# Changing a minibinder against a DUF4440 protein, one residue at a time

The target was a DUF4440 domain-containing protein from Bacteroidota, possibly just one domain of it: MKNKLRLLLVSGLSFFMACTPRLNADTPVSAKAAVRQVLEEQAACWSRGDLECYMQGYWQSDSLLFIGSRGLTYGWQQTLENYRRSYPDPAAMGTLRFDLKEVKELSPETMLVVGKWHLAREASKGDLEGHFSVIFRKFADGWKIVADHSS

The starting binder had 90 residues: NEKEKEKKEVKTLIIALIEMMDTLAEYIEEEEDPEVGYPGVRSLNTADRELWALASKEDLSELSEKFDKIRERINRAYEVIDKLAEKLEQ

The site lay mostly on the target's β-strands. Binder helix 1 covered target Leu65, Leu112, Val114, Ile135 and Ala147, then reached a more polar area around Glu102 and His131, where binder Glu31 formed a salt bridge with target Lys116. Helix 2 ran past target Glu129, His149, Ile67, Gly71 and Leu72.

The structures and effects on binding described here are a prediction model's estimates, and none was measured. Each design made one change to the best binder so far, called the working design, and was compared with it.

## 1. Val36→Gly

Predicted affinity fell with Val36→Gly. The valine, in binder helix 2, had rested against target Glu129, and without it the binder could not be placed with confidence. Glycine removes the side chain and loosens a helical backbone, either of which could have been responsible. The starting binder remained the working design.

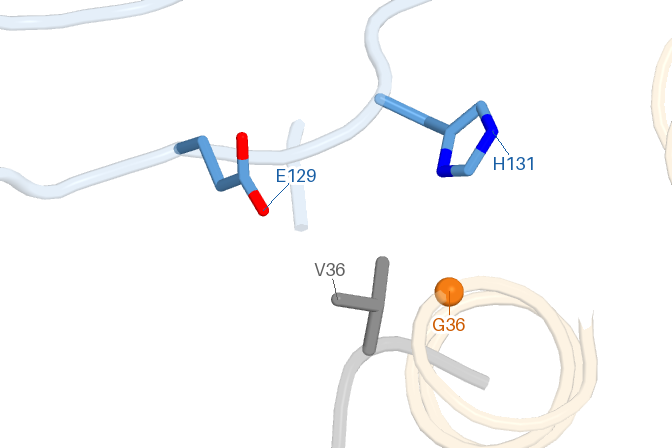
Val36→Gly near target Glu129 and His131, with the old side chain in gray, the new residue in orange and target residues in blue. Here and below, any dashes link polar atoms that lie close in one sampled model; the text goes by what most predictions agree on, which may be fewer bonds.

## 2. Ala16→Leu

Ala16→Leu was computed to be strongly favorable. From helix 1, the alanine had only grazed target Ile135, whereas leucine packed against Leu106, Leu112 and Ile135. The longer side chain probably filled unused space on this hydrophobic patch, shielding it from water. This became the working design.

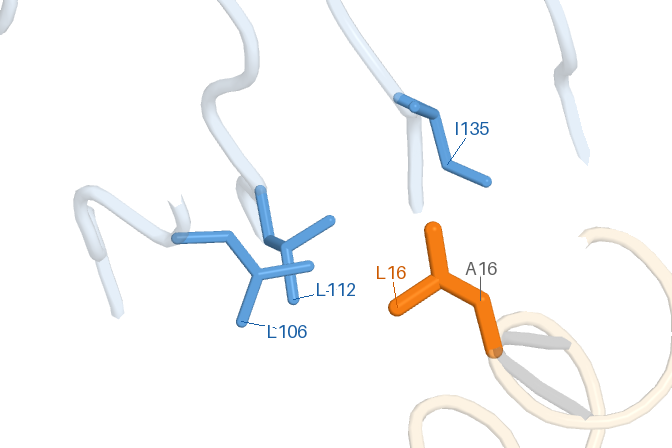
Ala16→Leu with target Leu106, Leu112 and Ile135, the old binder overlaid on the new pose.

## 3. Thr23→Val

With Thr23→Val, predicted affinity rose. Both side chains sat against target Val114, and binder Met20, a turn away in helix 1, now touched Val114 too. Valine has nearly the shape of threonine, with a methyl replacing the hydroxyl, so the gain plausibly came from giving a nonpolar target residue a fully nonpolar partner. Val23 was carried forward with Leu16.

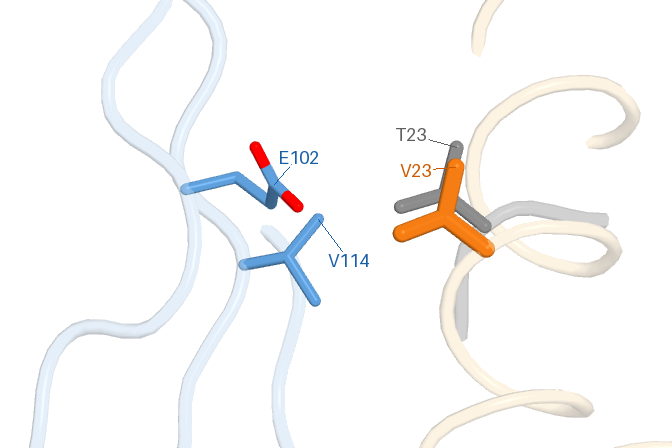
Thr23→Val beside target Glu102 and Val114.

## 4. Leu54→Thr

Leu54→Thr was predicted to be highly deleterious. This helix 2 leucine had made only light contact with target Leu65 and Tyr74, yet the variant had no reliable docked position. Such light contact hardly explains the loss. Threonine is shorter, more polar and less suited to a helix, so the binder's own packing may have suffered. Leu54 stayed.

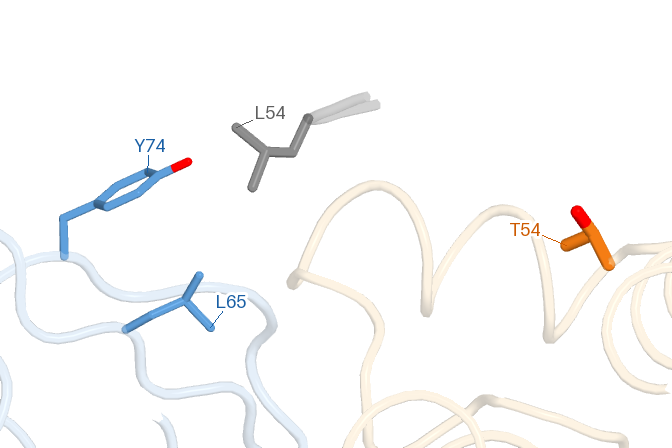
Leu54→Thr near target Leu65 and Tyr74, with the variant superimposed on the earlier pose.

## 5. Ala47→Lys

Predicted affinity dropped sharply on making Ala47→Lys. The alanine's methyl had fitted between helix 2 and target Ile67 and His149, and with lysine the model found no convincing complex. A long, charged side chain probably had too little room there. The change was discarded.

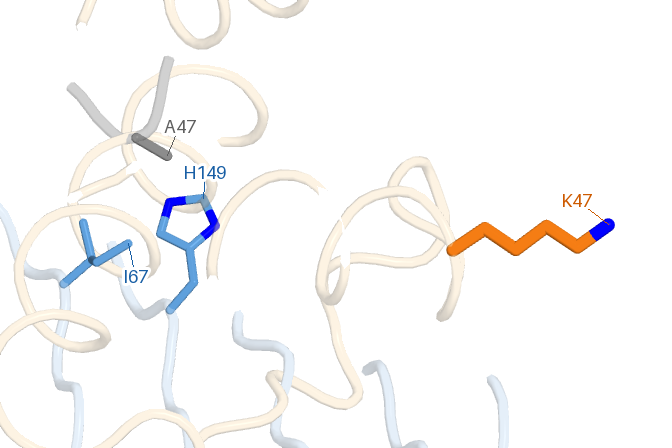
Ala47→Lys by target Ile67 and His149, with the variant placed on the earlier pose.

## 6. Arg42→Gly

Arg42→Gly was computed to be very unfavorable. Neither residue made a persistent contact with the target, but the neighboring binder Ser43 lost a hydrogen bond to target His149. The effect was presumably indirect, with glycine making this part of helix 2 too flexible to hold Ser43 in place. The working design kept Arg42.

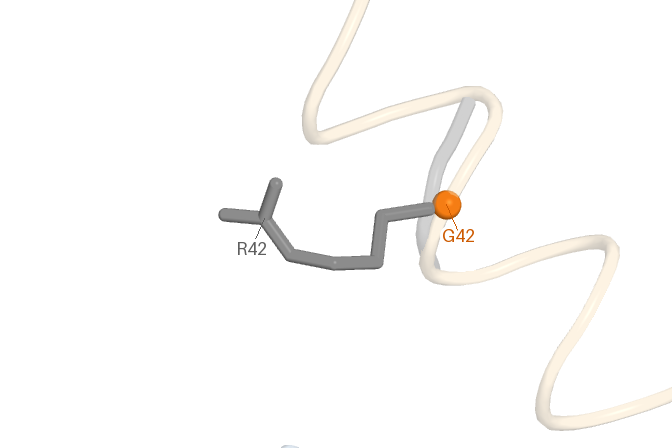
Arg42→Gly, with no target residue near enough to be drawn.

## 7. Leu16→Val

Leu16→Val brought a large fall in predicted affinity. Valine still reached target Ile135 but lost Leu106 and Leu112, and the binder shifted. Binder Leu17 came away from target Ile135 and Ala147, and binder Met20 from target Val114.

Alanine and valine are both nonpolar, so hydrophobicity alone did not seem sufficient at position 16. Leucine apparently had the reach to span the patch, and it was retained.

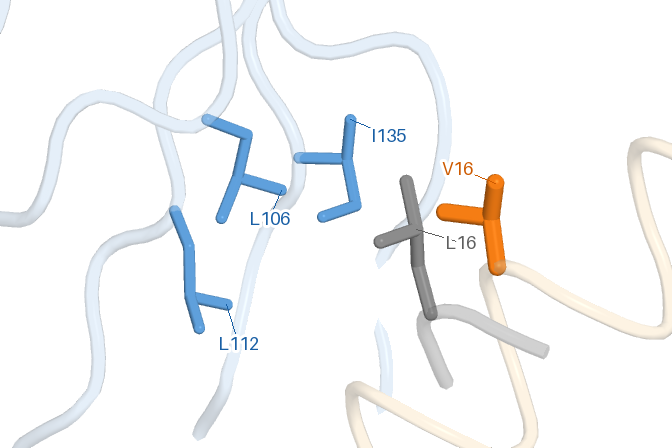
Leu16→Val with target Leu106, Leu112 and Ile135.

## 8. Ala47→Met

The prediction for Ala47→Met was strongly deleterious. In place of alanine's close fit against target Ile67 and His149, there was no dependable pose. Methionine is uncharged and flexible, yet it fared much as lysine had, which points to size as the shared problem. Ala47 remained.

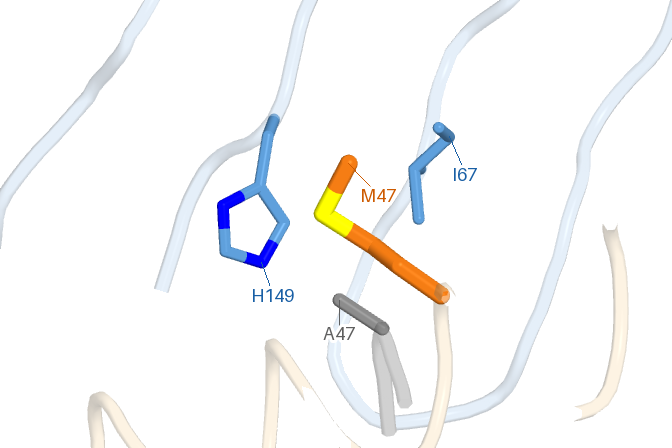
Ala47→Met beside target Ile67 and His149.

## 9. Leu44→Gln

For Leu44→Gln, predicted affinity fell steeply. In the working design this helix 2 leucine only brushed target His149, but glutamine left the binder's placement uncertain. The direct contact does not account for so large an effect. Perhaps a polar amide disrupted nonpolar packing that supported the helix. The change was not kept.

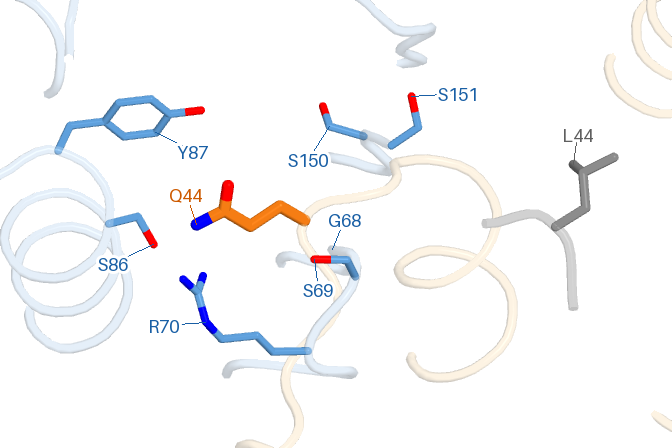
Leu44→Gln near target Gly68, Ser69, Arg70, Tyr87 and Ser151, with the variant overlaid on the earlier pose.

## 10. Leu54→Arg

Leu54→Arg was computed to be markedly unfavorable. Leucine's slight contact with target Leu65 and Tyr74 gave way to a complex that could not be modelled confidently. Since short, polar threonine and long, charged arginine both scored poorly, the position seemed to need leucine's nonpolar bulk, whether for the interface or for the fold. The working design was unchanged.

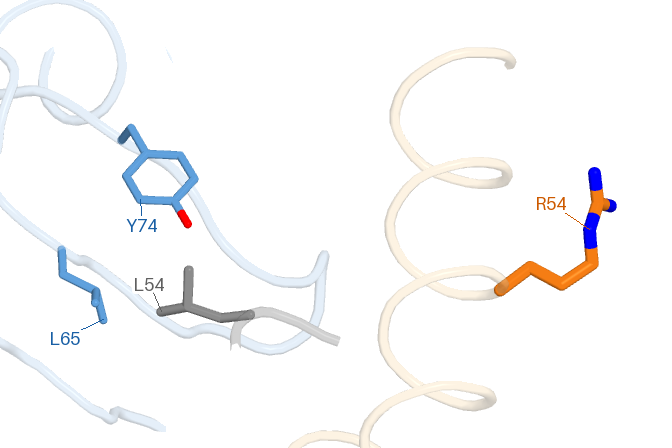
Leu54→Arg near target Leu65 and Tyr74, with the variant set onto the earlier pose.

## 11. Leu51→Asn

A large loss of predicted affinity followed Leu51→Asn. The leucine had packed against target Ile67, one turn along helix 2 from Ala47, and the asparagine variant had no well-defined binding position. Asparagine's short amide is a poor partner for isoleucine and also tends to weaken helices, so both effects may have contributed. Leu51 was kept.

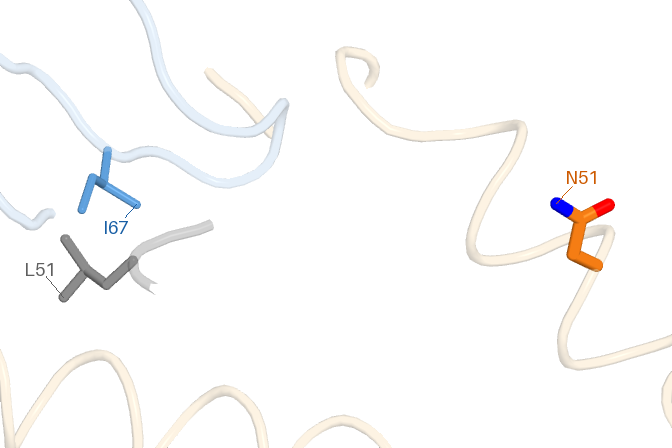
Leu51→Asn next to target Ile67, with the variant superimposed on the earlier pose.

## 12. Met20→Ala

Met20→Ala was predicted to be beneficial. Methionine had spread from helix 1 across target Leu112, Val114, Ser133, Val134 and Ile135, while alanine touched only Leu112.

The rest of the helix readjusted. Binder Glu9 gained a salt bridge with target Arg137, binder Leu13 met target Val146, and binder Leu16 met target Thr110. In exchange, Leu16 left target Leu106 and binder Leu17 left target Ile135. The methionine may have been slightly too bulky for the helix to settle well, despite its broad contact. Ala20 joined Leu16 and Val23 in the working design.

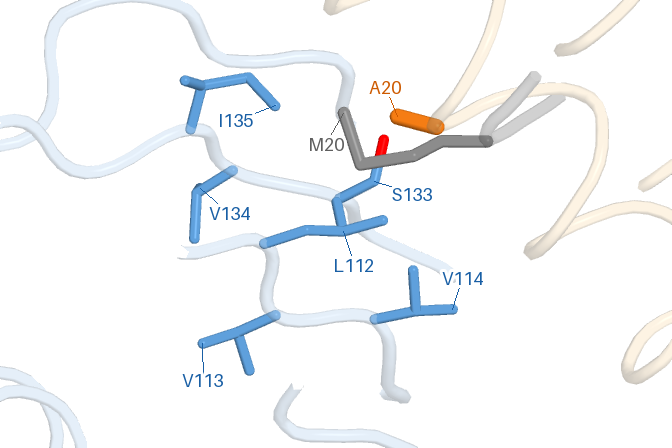
Met20→Ala over target Leu112, Val114, Ser133, Val134 and Ile135.

## 13. Leu17→Gly

Predicted affinity went down with Leu17→Gly. The leucine had covered target Ala147, whereas glycine merely skimmed Ile135. Binder Glu9 lost its salt bridge to target Arg137, and binder Glu50 lost its hydrogen bond to the backbone of target Leu72, though it picked up contact with Ile67. A gap under helix 1, together with a more flexible backbone, probably disturbed the seating of both helices. Leu17 stayed.

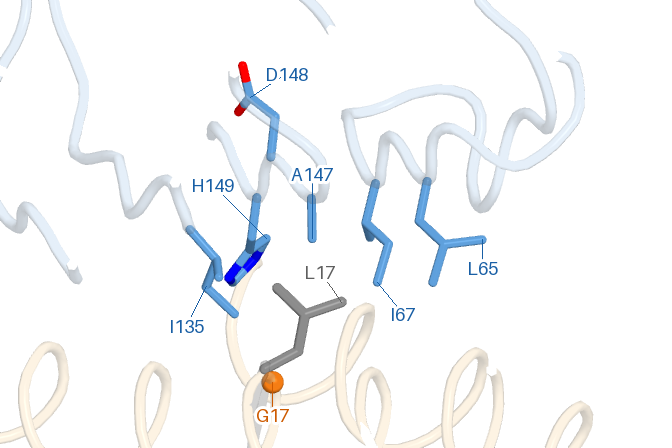
Leu17→Gly among target Leu65, Ile67, Ile135, Ala147 and His149.

## 14. Leu24→Glu

Leu24→Glu was predicted to be roughly neutral. Glutamate kept leucine's packing against target Val114 and His131, added Phe132, and formed hydrogen bonds to Ser133 and His149. Elsewhere, binder Tyr27 gained a hydrogen bond to the backbone of target Lys101 and binder Leu44 packed against target His149, while binder Ala20 lost target Leu112.

The new hydrogen bonds may have just repaid the cost of taking a carboxylate out of water. With no clear gain, the working design kept leucine.

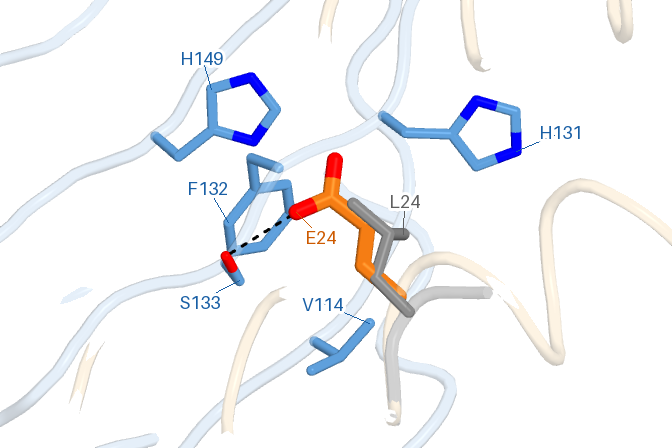
Leu24→Glu with target Val114, His131, Phe132, Ser133 and His149.

## 15. Leu24→Lys

Leu24→Lys was computed to be severely unfavorable. Where leucine had lain against target Val114 and His131, lysine yielded no trustworthy pose. Glutamate had been tolerated, so charge as such was not the obstacle. The nearby serine and histidines could evidently accommodate a carboxylate, but probably not a longer side chain with a positive tip. Leu24 was again retained.

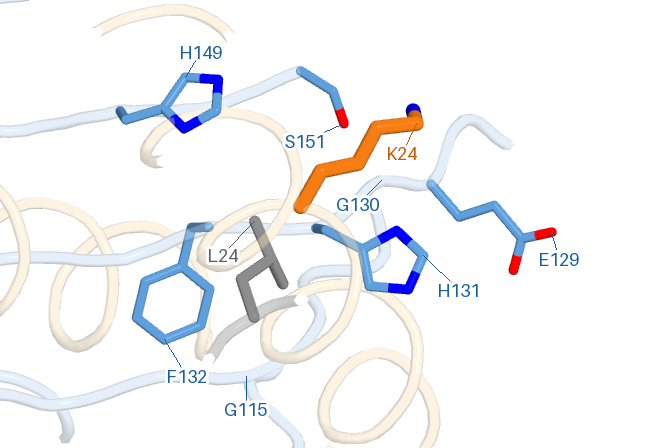
Leu24→Lys near target Glu129, His131, Phe132 and His149, with the variant overlaid on the earlier pose.

## 16. Glu50→Asp

Predicted affinity barely moved with Glu50→Asp. The shorter acid in helix 2 gave up contact with target Gly71, but still packed against Leu72 and hydrogen-bonded to its backbone. Preserving that bond probably mattered more than side-chain length. Glu50 remained in the working design.

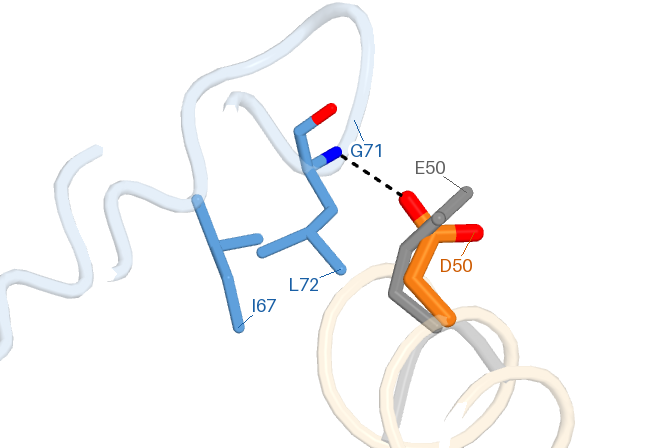
Glu50→Asp beside target Ile67, Gly71 and Leu72.

## 17. Lys57→Arg

Lys57→Arg came out as neutral in the prediction. The helix 2 lysine had no lasting contact with the target, and arginine only just reached Leu72. Binder Tyr27 also gained a hydrogen bond to the backbone of target Lys101, with no evident benefit. Exchanging positive residues at the rim seemed to matter little, and the change was not adopted.

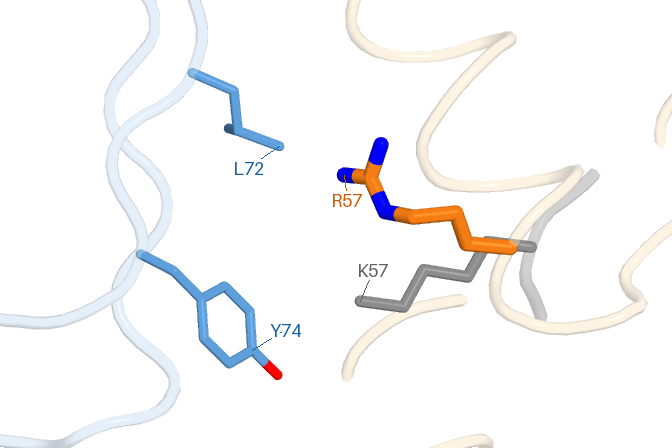
Lys57→Arg near target Leu72 and Tyr74.

## The final design and what the target wants

The best design overall carried Ala16→Leu, Met20→Ala and Thr23→Val. Its interface was modelled with confidence, and its predicted affinity was far above that of the starting binder.

Final sequence: NEKEKEKKEVKTLIILLIEAMDVLAEYIEEEEDPEVGYPGVRSLNTADRELWALASKEDLSELSEKFDKIRERINRAYEVIDKLAEKLEQ

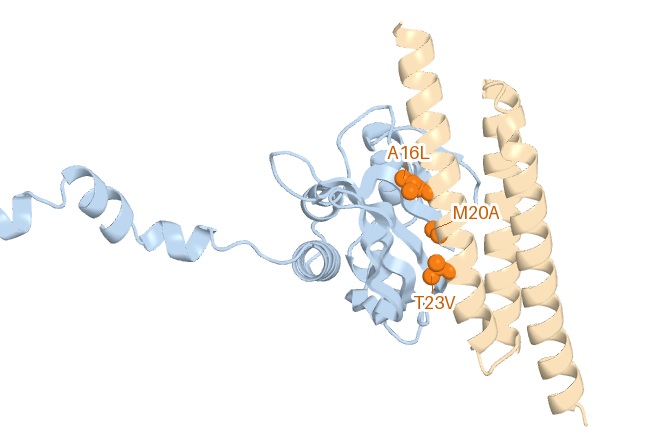
The whole final complex, with the target in pale blue, the binder in pale orange and the side chains that differ from the start as orange spheres.

On binder helix 1, the predictions favored nonpolar side chains sized to fit the target's strands. That meant leucine's reach at position 16 by target Ile135, leucine at 17 over Ala147, a small alanine at 20 by Leu112, and valine at 23 against Val114. Position 24 accepted leucine or glutamate, but not lysine.

On helix 2, they favored a small residue at 47 against target Ile67 and His149, leucines at 44, 51 and 54, and valine over glycine at 36. Either acid served at 50, facing the backbone of target Leu72, and either lysine or arginine at 57.

Around this core, the final model had salt bridges from binder Glu9, Glu19 and Glu31 to target Arg137, Lys104 and Lys116, respectively. Binder Tyr27 and Ser43 formed hydrogen bonds to target Glu102 and His149. None of these binder positions was varied, so their individual worth is unknown.

The predictions argued against bulk at 47, shorter side chains at 16, polar replacements for the leucines at 44, 51 and 54, and glycine at helical positions 17, 36 and 42, even where the original residue had little or no contact with the target.